# Tuning a nanobody against an archaeal winged helix-turn-helix protein

The target is a winged helix-turn-helix domain-containing protein from Archaea: MCEERKNNIGCCEEPPTENIKKLRKIAKALHCKKRWEIIGIIGTGTATTSQIKNQLQKQQEITQSSLYYHLSQLKKSGIIEVQNYKEKGQGAPEKNWKLTTQKIEIDLLKQNKKNKEKTK

The starting binder is a nanobody (VHH): QLQLVESGGGLVQAGGSMRLSCAASRNVVDYNIGWHRQAPGKQRELVAKIYRTETKYADSVKGRFTISRDNTKNTVYLQMNSLKVEDTAVYYCAAQPPDSIYEYWGQGTQVTVSS

The site on the target spans helix residues T49, Y68, Y69, L71, S72, Q73, K75 and K76, strand residues Y85, K86, K95 and W97, and loop residues E87, A92 and P93. Numbering runs sequentially along each chain and follows no antibody scheme.

None of these nanobodies has been made or assayed, so every structure and binding effect is a prediction. Each round compares a variant with the parent, the best design up to that point. The first parent is the starting nanobody, which cannot be placed on the target with any confidence.

## Round 1: Q96→E

With Q96→E, in the binder's CDR3 loop, predicted affinity is far higher. The nanobody now takes up a defined position, in which E96 forms salt bridges with target K75 and K95. A carboxylate can offset the positive charge of these lysines as a neutral amide cannot, which probably anchors the loop. This variant becomes the parent.

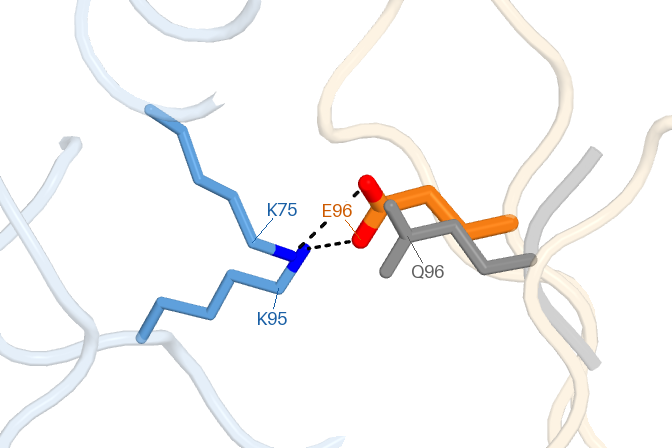
Q96→E beside target K75 and K95, with the old side chain in gray, the new one in orange and target residues in blue. Dashes in these pictures mark polar contacts in a single prediction; the text goes by what most predictions agree on, which may be fewer bonds.

## Round 2: E103→F

Further along CDR3, E103→F is expected to reduce affinity sharply. In the parent, E103 lies against target Y85 and K95, hydrogen bonding to the tyrosine and forming a salt bridge with the lysine. Phenylalanine can supply neither polar interaction, which may be why the variant has no reliable binding mode. E103 stays.

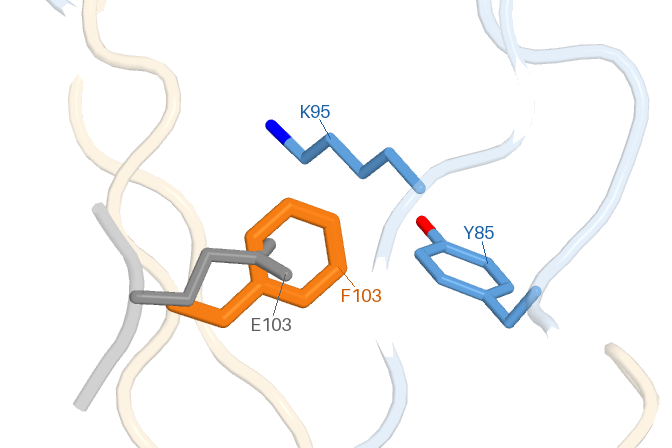
E103→F with target Y85 and K95.

## Round 3: I101→L and Y102→F

Pairing the CDR3 edits I101→L and Y102→F gives what is expected to be a much weaker binder. The parent's I101 nestles among target Y68, L71, S72 and W97 and makes a backbone hydrogen bond to K95, while binder Y102 rests on target Y68. Both edits are chemically conservative, yet the modelled complex becomes uncertain. This round alone cannot apportion the loss, and neither edit is kept.

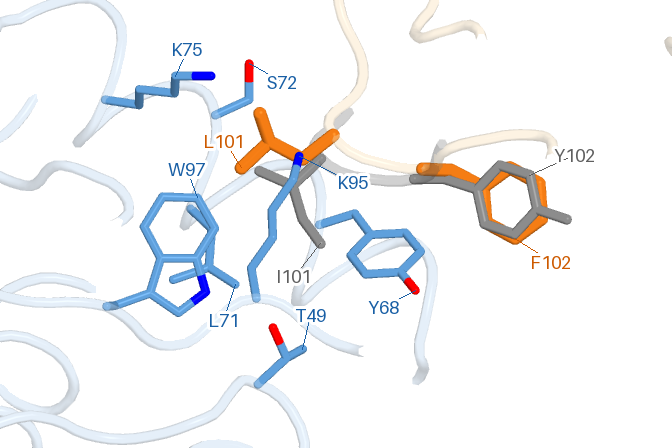
I101→L and Y102→F among target residues including Y68, L71, S72 and W97.

## Round 4: Y102→F

On its own, Y102→F leaves predicted affinity about the same. Phenylalanine leans on target Y68 just as tyrosine does, so the hydroxyl appears dispensable. By inference, the loss in round 3 comes from I101→L or from the combination. With no gain on offer, the parent keeps Y102.

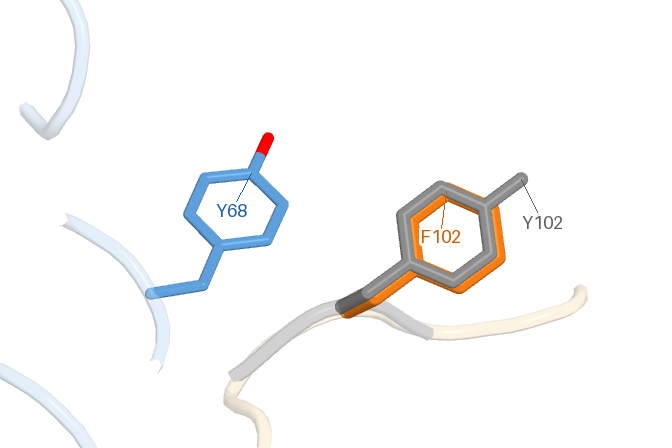
Y102→F next to target Y68.

## Round 5: Y102→P

Predicted affinity is far lower with Y102→P, and the nanobody no longer settles on the site. Proline lacks the flat aromatic face that both tyrosine and phenylalanine present to target Y68. It also restricts the backbone and could distort the loop between binder I101 and E103. The edit is dropped.

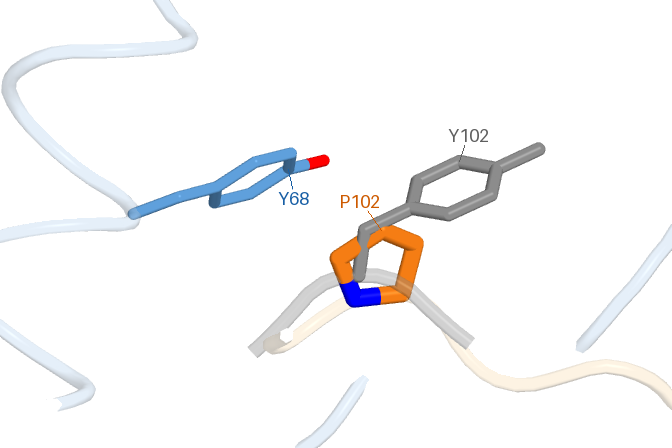
Y102→P next to target Y68.

## Round 6: S100→G

The CDR3 edit S100→G is expected to reduce affinity. Serine only grazes target Y68 and S72, and glycine makes no lasting contact. Elsewhere, binder Q43 gains a hydrogen bond to target N84, but binder D99 stops resting against target Y69. Glycine's flexibility may loosen this stretch of the loop, so even a residue with little contact can matter to its neighbours. The parent is unchanged.

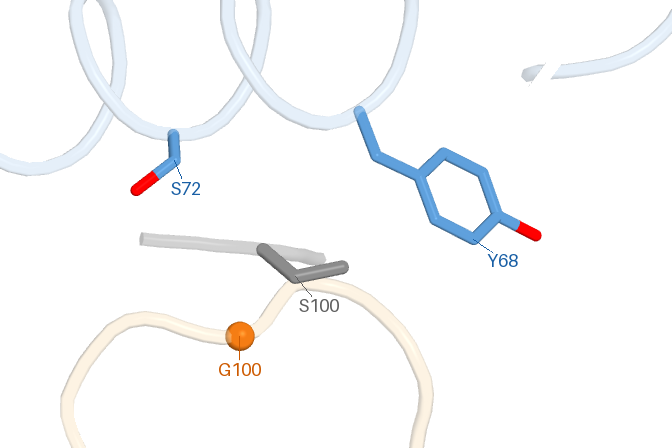
S100→G with target Y68 and S72.

## Round 7: E103→W

The E103→W variant is expected to be a far weaker binder. Like phenylalanine, tryptophan gives up the charge that pairs with target K95, and again no dependable complex emerges. Target Y85 might look like a stacking partner, but both aromatic substitutions suggest that it is better served by glutamate's hydrogen bond. E103 is retained.

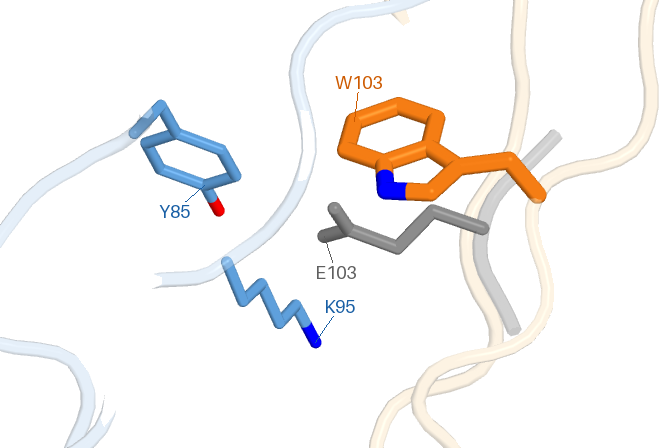
E103→W with target Y85 and K95.

## Round 8: I101→Y

With I101→Y, predicted affinity falls steeply. Isoleucine fits between target Y68, L71, S72 and W97, whereas the tyrosine variant cannot be positioned reliably. A long, rigid ring with a polar tip is probably a poor match for this compact, largely hydrophobic pocket. The edit is not carried forward.

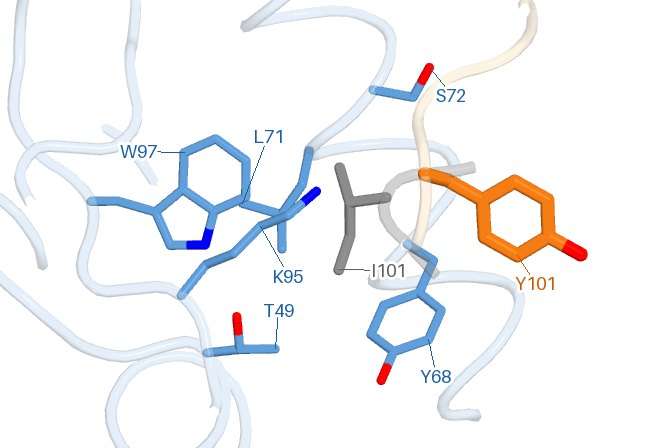
I101→Y amid target T49, Y68, L71, S72, K95 and W97.

## Round 9: I101→M

I101→M is expected to reduce affinity greatly. Methionine is hydrophobic and close to isoleucine in volume, yet the parent's fit against target L71 and W97 gives way to an uncertain arrangement. Shape seems to count here: methionine is unbranched and flexible, while isoleucine branches at its β carbon, next to the backbone. The parent keeps I101.

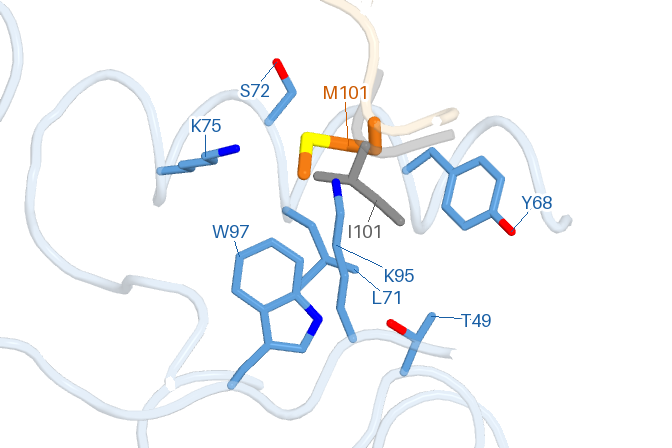
I101→M with nearby target residues, including Y68, L71, S72 and W97.

## Round 10: V28→I and S100→T

Combining V28→I in CDR1 with S100→T in CDR3 is expected to give a much stronger binder. Binder position 28 has no persistent contact with the target before or after, and T100 brushes target Y68 and S72 as lightly as serine does. The visible change is next door, where binder I101 now also presses against target K95.

Threonine keeps the hydroxyl and adds a β branch, which might steady the loop. The contacts do not fully explain so large a gain, however, and neither edit can be credited alone. Both pass into the new parent.

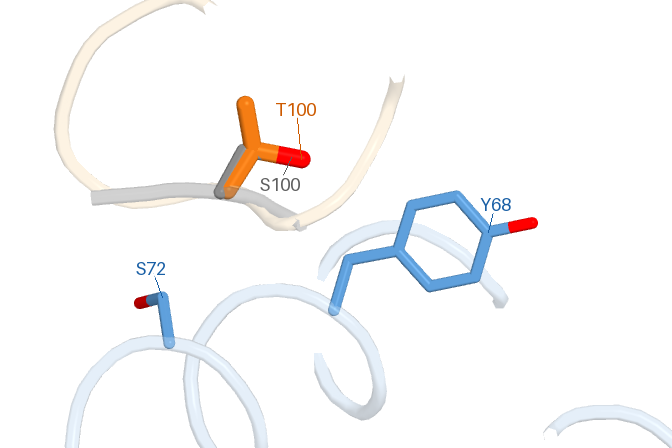
S100→T with target Y68 and S72.

## Round 11: N32→E

N32→E, in CDR1, is expected to enhance affinity. Asparagine has no stable partner on the target, while the longer, negatively charged glutamate forms a salt bridge with target K75. Binder K49, in CDR2, now also sits close to that lysine. Their like charges should repel, but the new bridge apparently outweighs the cost. E32 joins the parent.

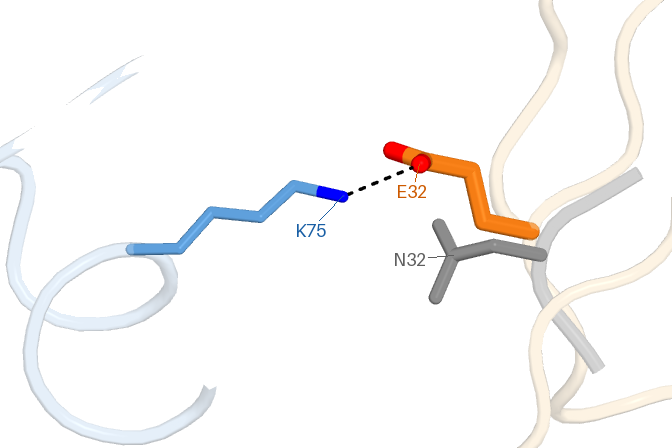
N32→E beside target K75.

## Round 12: E96→R and I101→L

When E96→R is made together with I101→L, predicted affinity is much lower. Arginine puts a positive charge where glutamate pairs with target K75 and K95, and leucine reshapes the side chain that sits against target L71 and W97. No convincing complex remains. Charge repulsion is a plausible cause, but it cannot be separated from the change in packing. Both edits are discarded.

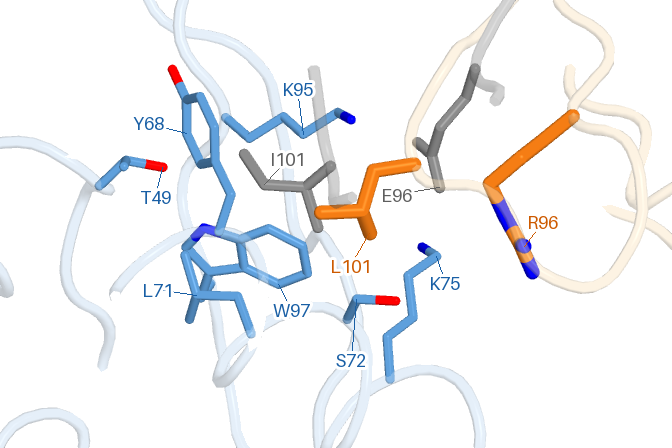
E96→R and I101→L among target residues including L71, K75, K95 and W97.

## Round 13: I101→K

I101→K is expected to make the nanobody a far weaker binder. Isoleucine's contacts with target Y68, L71, S72, K95 and W97 are replaced by no well-defined interface. Lysine would have to bury a charge in mostly nonpolar surroundings, close to the like charge of target K95, and it also lacks isoleucine's branch. The parent stands.

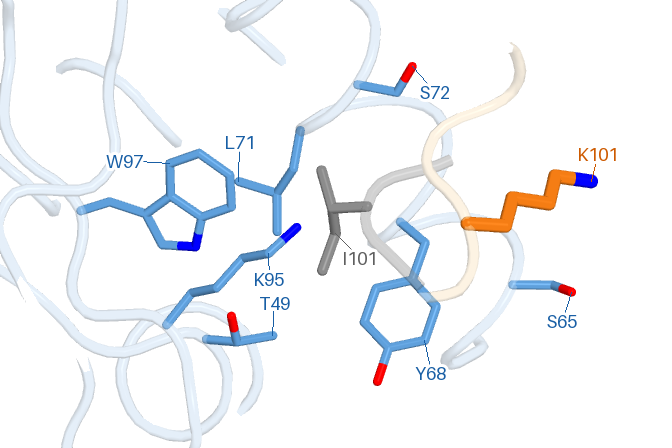
I101→K with target residues including Y68, L71, K95 and W97.

## Round 14: D99→L

After D99→L in CDR3, predicted affinity is essentially unchanged. Aspartate lies against target Y69, makes a backbone hydrogen bond to target S72 and forms a salt bridge with target K76. Leucine keeps only the contact with Y69. Either the polar interactions add little, as is common when they are exposed to water, or leucine's hydrophobic surface makes up for them. D99 remains in the parent.

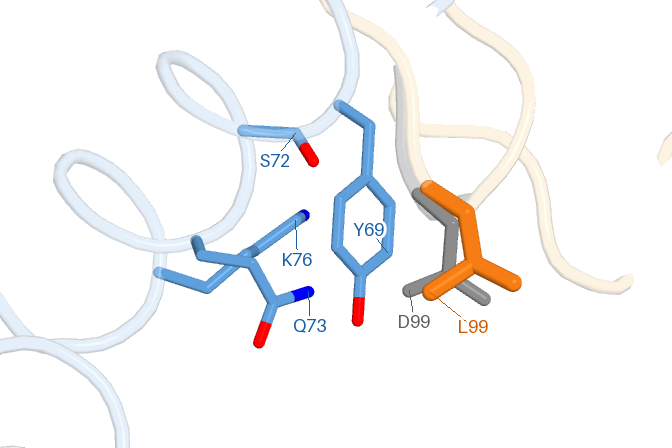
D99→L with target Y69, S72, Q73 and K76.

## Round 15: T100→I

T100→I is expected to reduce affinity substantially. The light contact with target Y68 and S72 disappears, and the changes spread. Binder I101 gains contact with target K75 and binder K49 is no longer near that lysine, but binder E32 loses its salt bridge to it. Binder D99 also comes away from target Y69.

Isoleucine is β-branched like threonine, so branching alone is not enough. Taken with the glycine result, this suggests that a small, hydroxyl-bearing side chain helps seat the loop. T100 is kept.

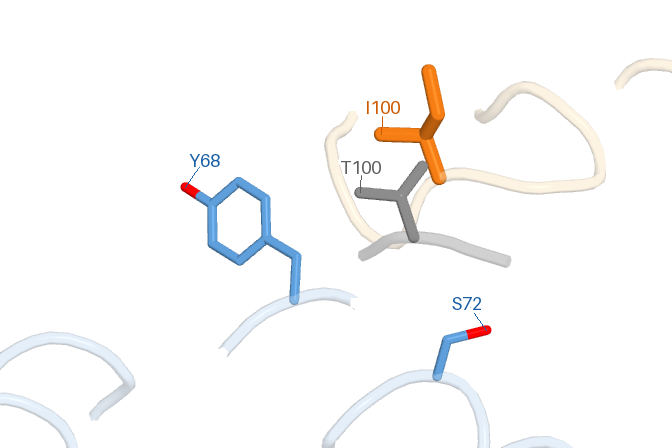
T100→I with target Y68 and S72.

## Round 16: I101→L

With I101→L alone, predicted affinity is far lower. Leucine still touches target L71, S72 and W97 and keeps the backbone hydrogen bond to K95, but it no longer packs against Y68 or K95. Binder D99 also loses its contact with target Y69 and its backbone hydrogen bond to target S72.

Moving the branch out by a single carbon thus seems enough to unseat part of the loop. This edit could account for much of the loss in rounds 3 and 12, which leaves the separate effect of E96→R unknown. I101 stays.

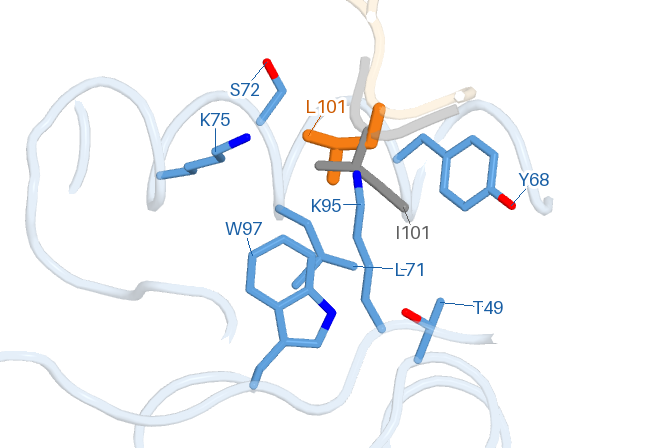
I101→L amid target residues including Y68, L71, S72, K95 and W97.

## Round 17: E96→G and Y102→T

A variant carrying both E96→G and Y102→T is expected to be a much weaker binder. Glycine removes the carboxylate that bridges target K75 and K95, and threonine removes the ring that meets target Y68. The nanobody's position on the target becomes unclear, and either loss, or both, could be responsible. Neither edit is adopted.

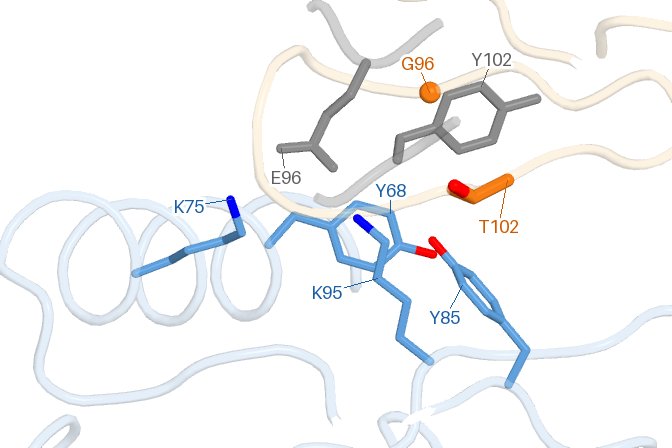
E96→G and Y102→T with target Y68, K75, Y85 and K95.

## The top-ranked design

The best design in the series is the parent from round 11, which carries V28→I, N32→E, Q96→E and S100→T. Its predicted affinity is far higher than that of the starting nanobody, and its interface is modelled with confidence.

Its sequence is: QLQLVESGGGLVQAGGSMRLSCAASRNIVDYEIGWHRQAPGKQRELVAKIYRTETKYADSVKGRFTISRDNTKNTVYLQMNSLKVEDTAVYYCAAEPPDTIYEYWGQGTQVTVSS

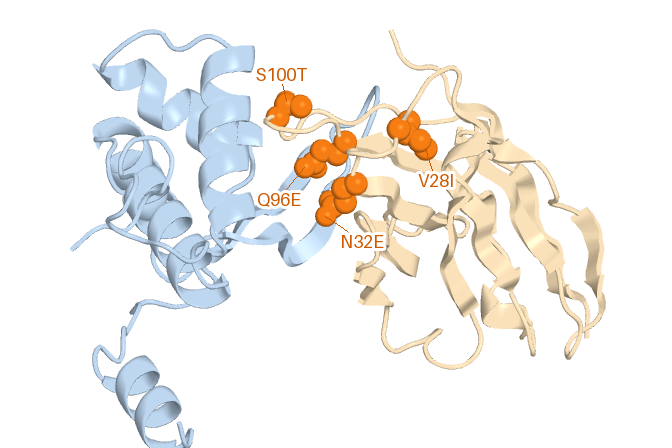
The whole final complex, with the target in pale blue, the binder in pale orange and the side chains that differ from the start as orange spheres.

## What this target wants from a binder

The predictions favor an interface carried by CDR3, with isoleucine at binder position 101 set among target Y68, L71, S72, K95 and W97. Its exact shape appears to matter, since leucine, methionine, tyrosine and lysine all lower predicted affinity sharply.

Around that hydrophobic centre, they favor acidic side chains facing the target's lysines: binder E96 between K75 and K95, E32 at K75, and E103 at K95, where it also hydrogen bonds to target Y85. Aromatic replacements for E103 are best avoided. Not every salt bridge is equally valuable, as binder position 99 accepts leucine, which gives up target K76 but stays against Y69.

At binder position 102, the predictions favor an aromatic ring against target Y68, either tyrosine or phenylalanine, and disfavor proline. At position 100 they prefer serine or threonine to glycine or isoleucine, with the best result coming from T100 alongside I28.

The nanobody's framework completes the modelled interface, with H36 on target Y85, R44 on target P93, and W105 across target Y85, A92 and P93. No round varies these residues or binder K49, so their preferences remain open.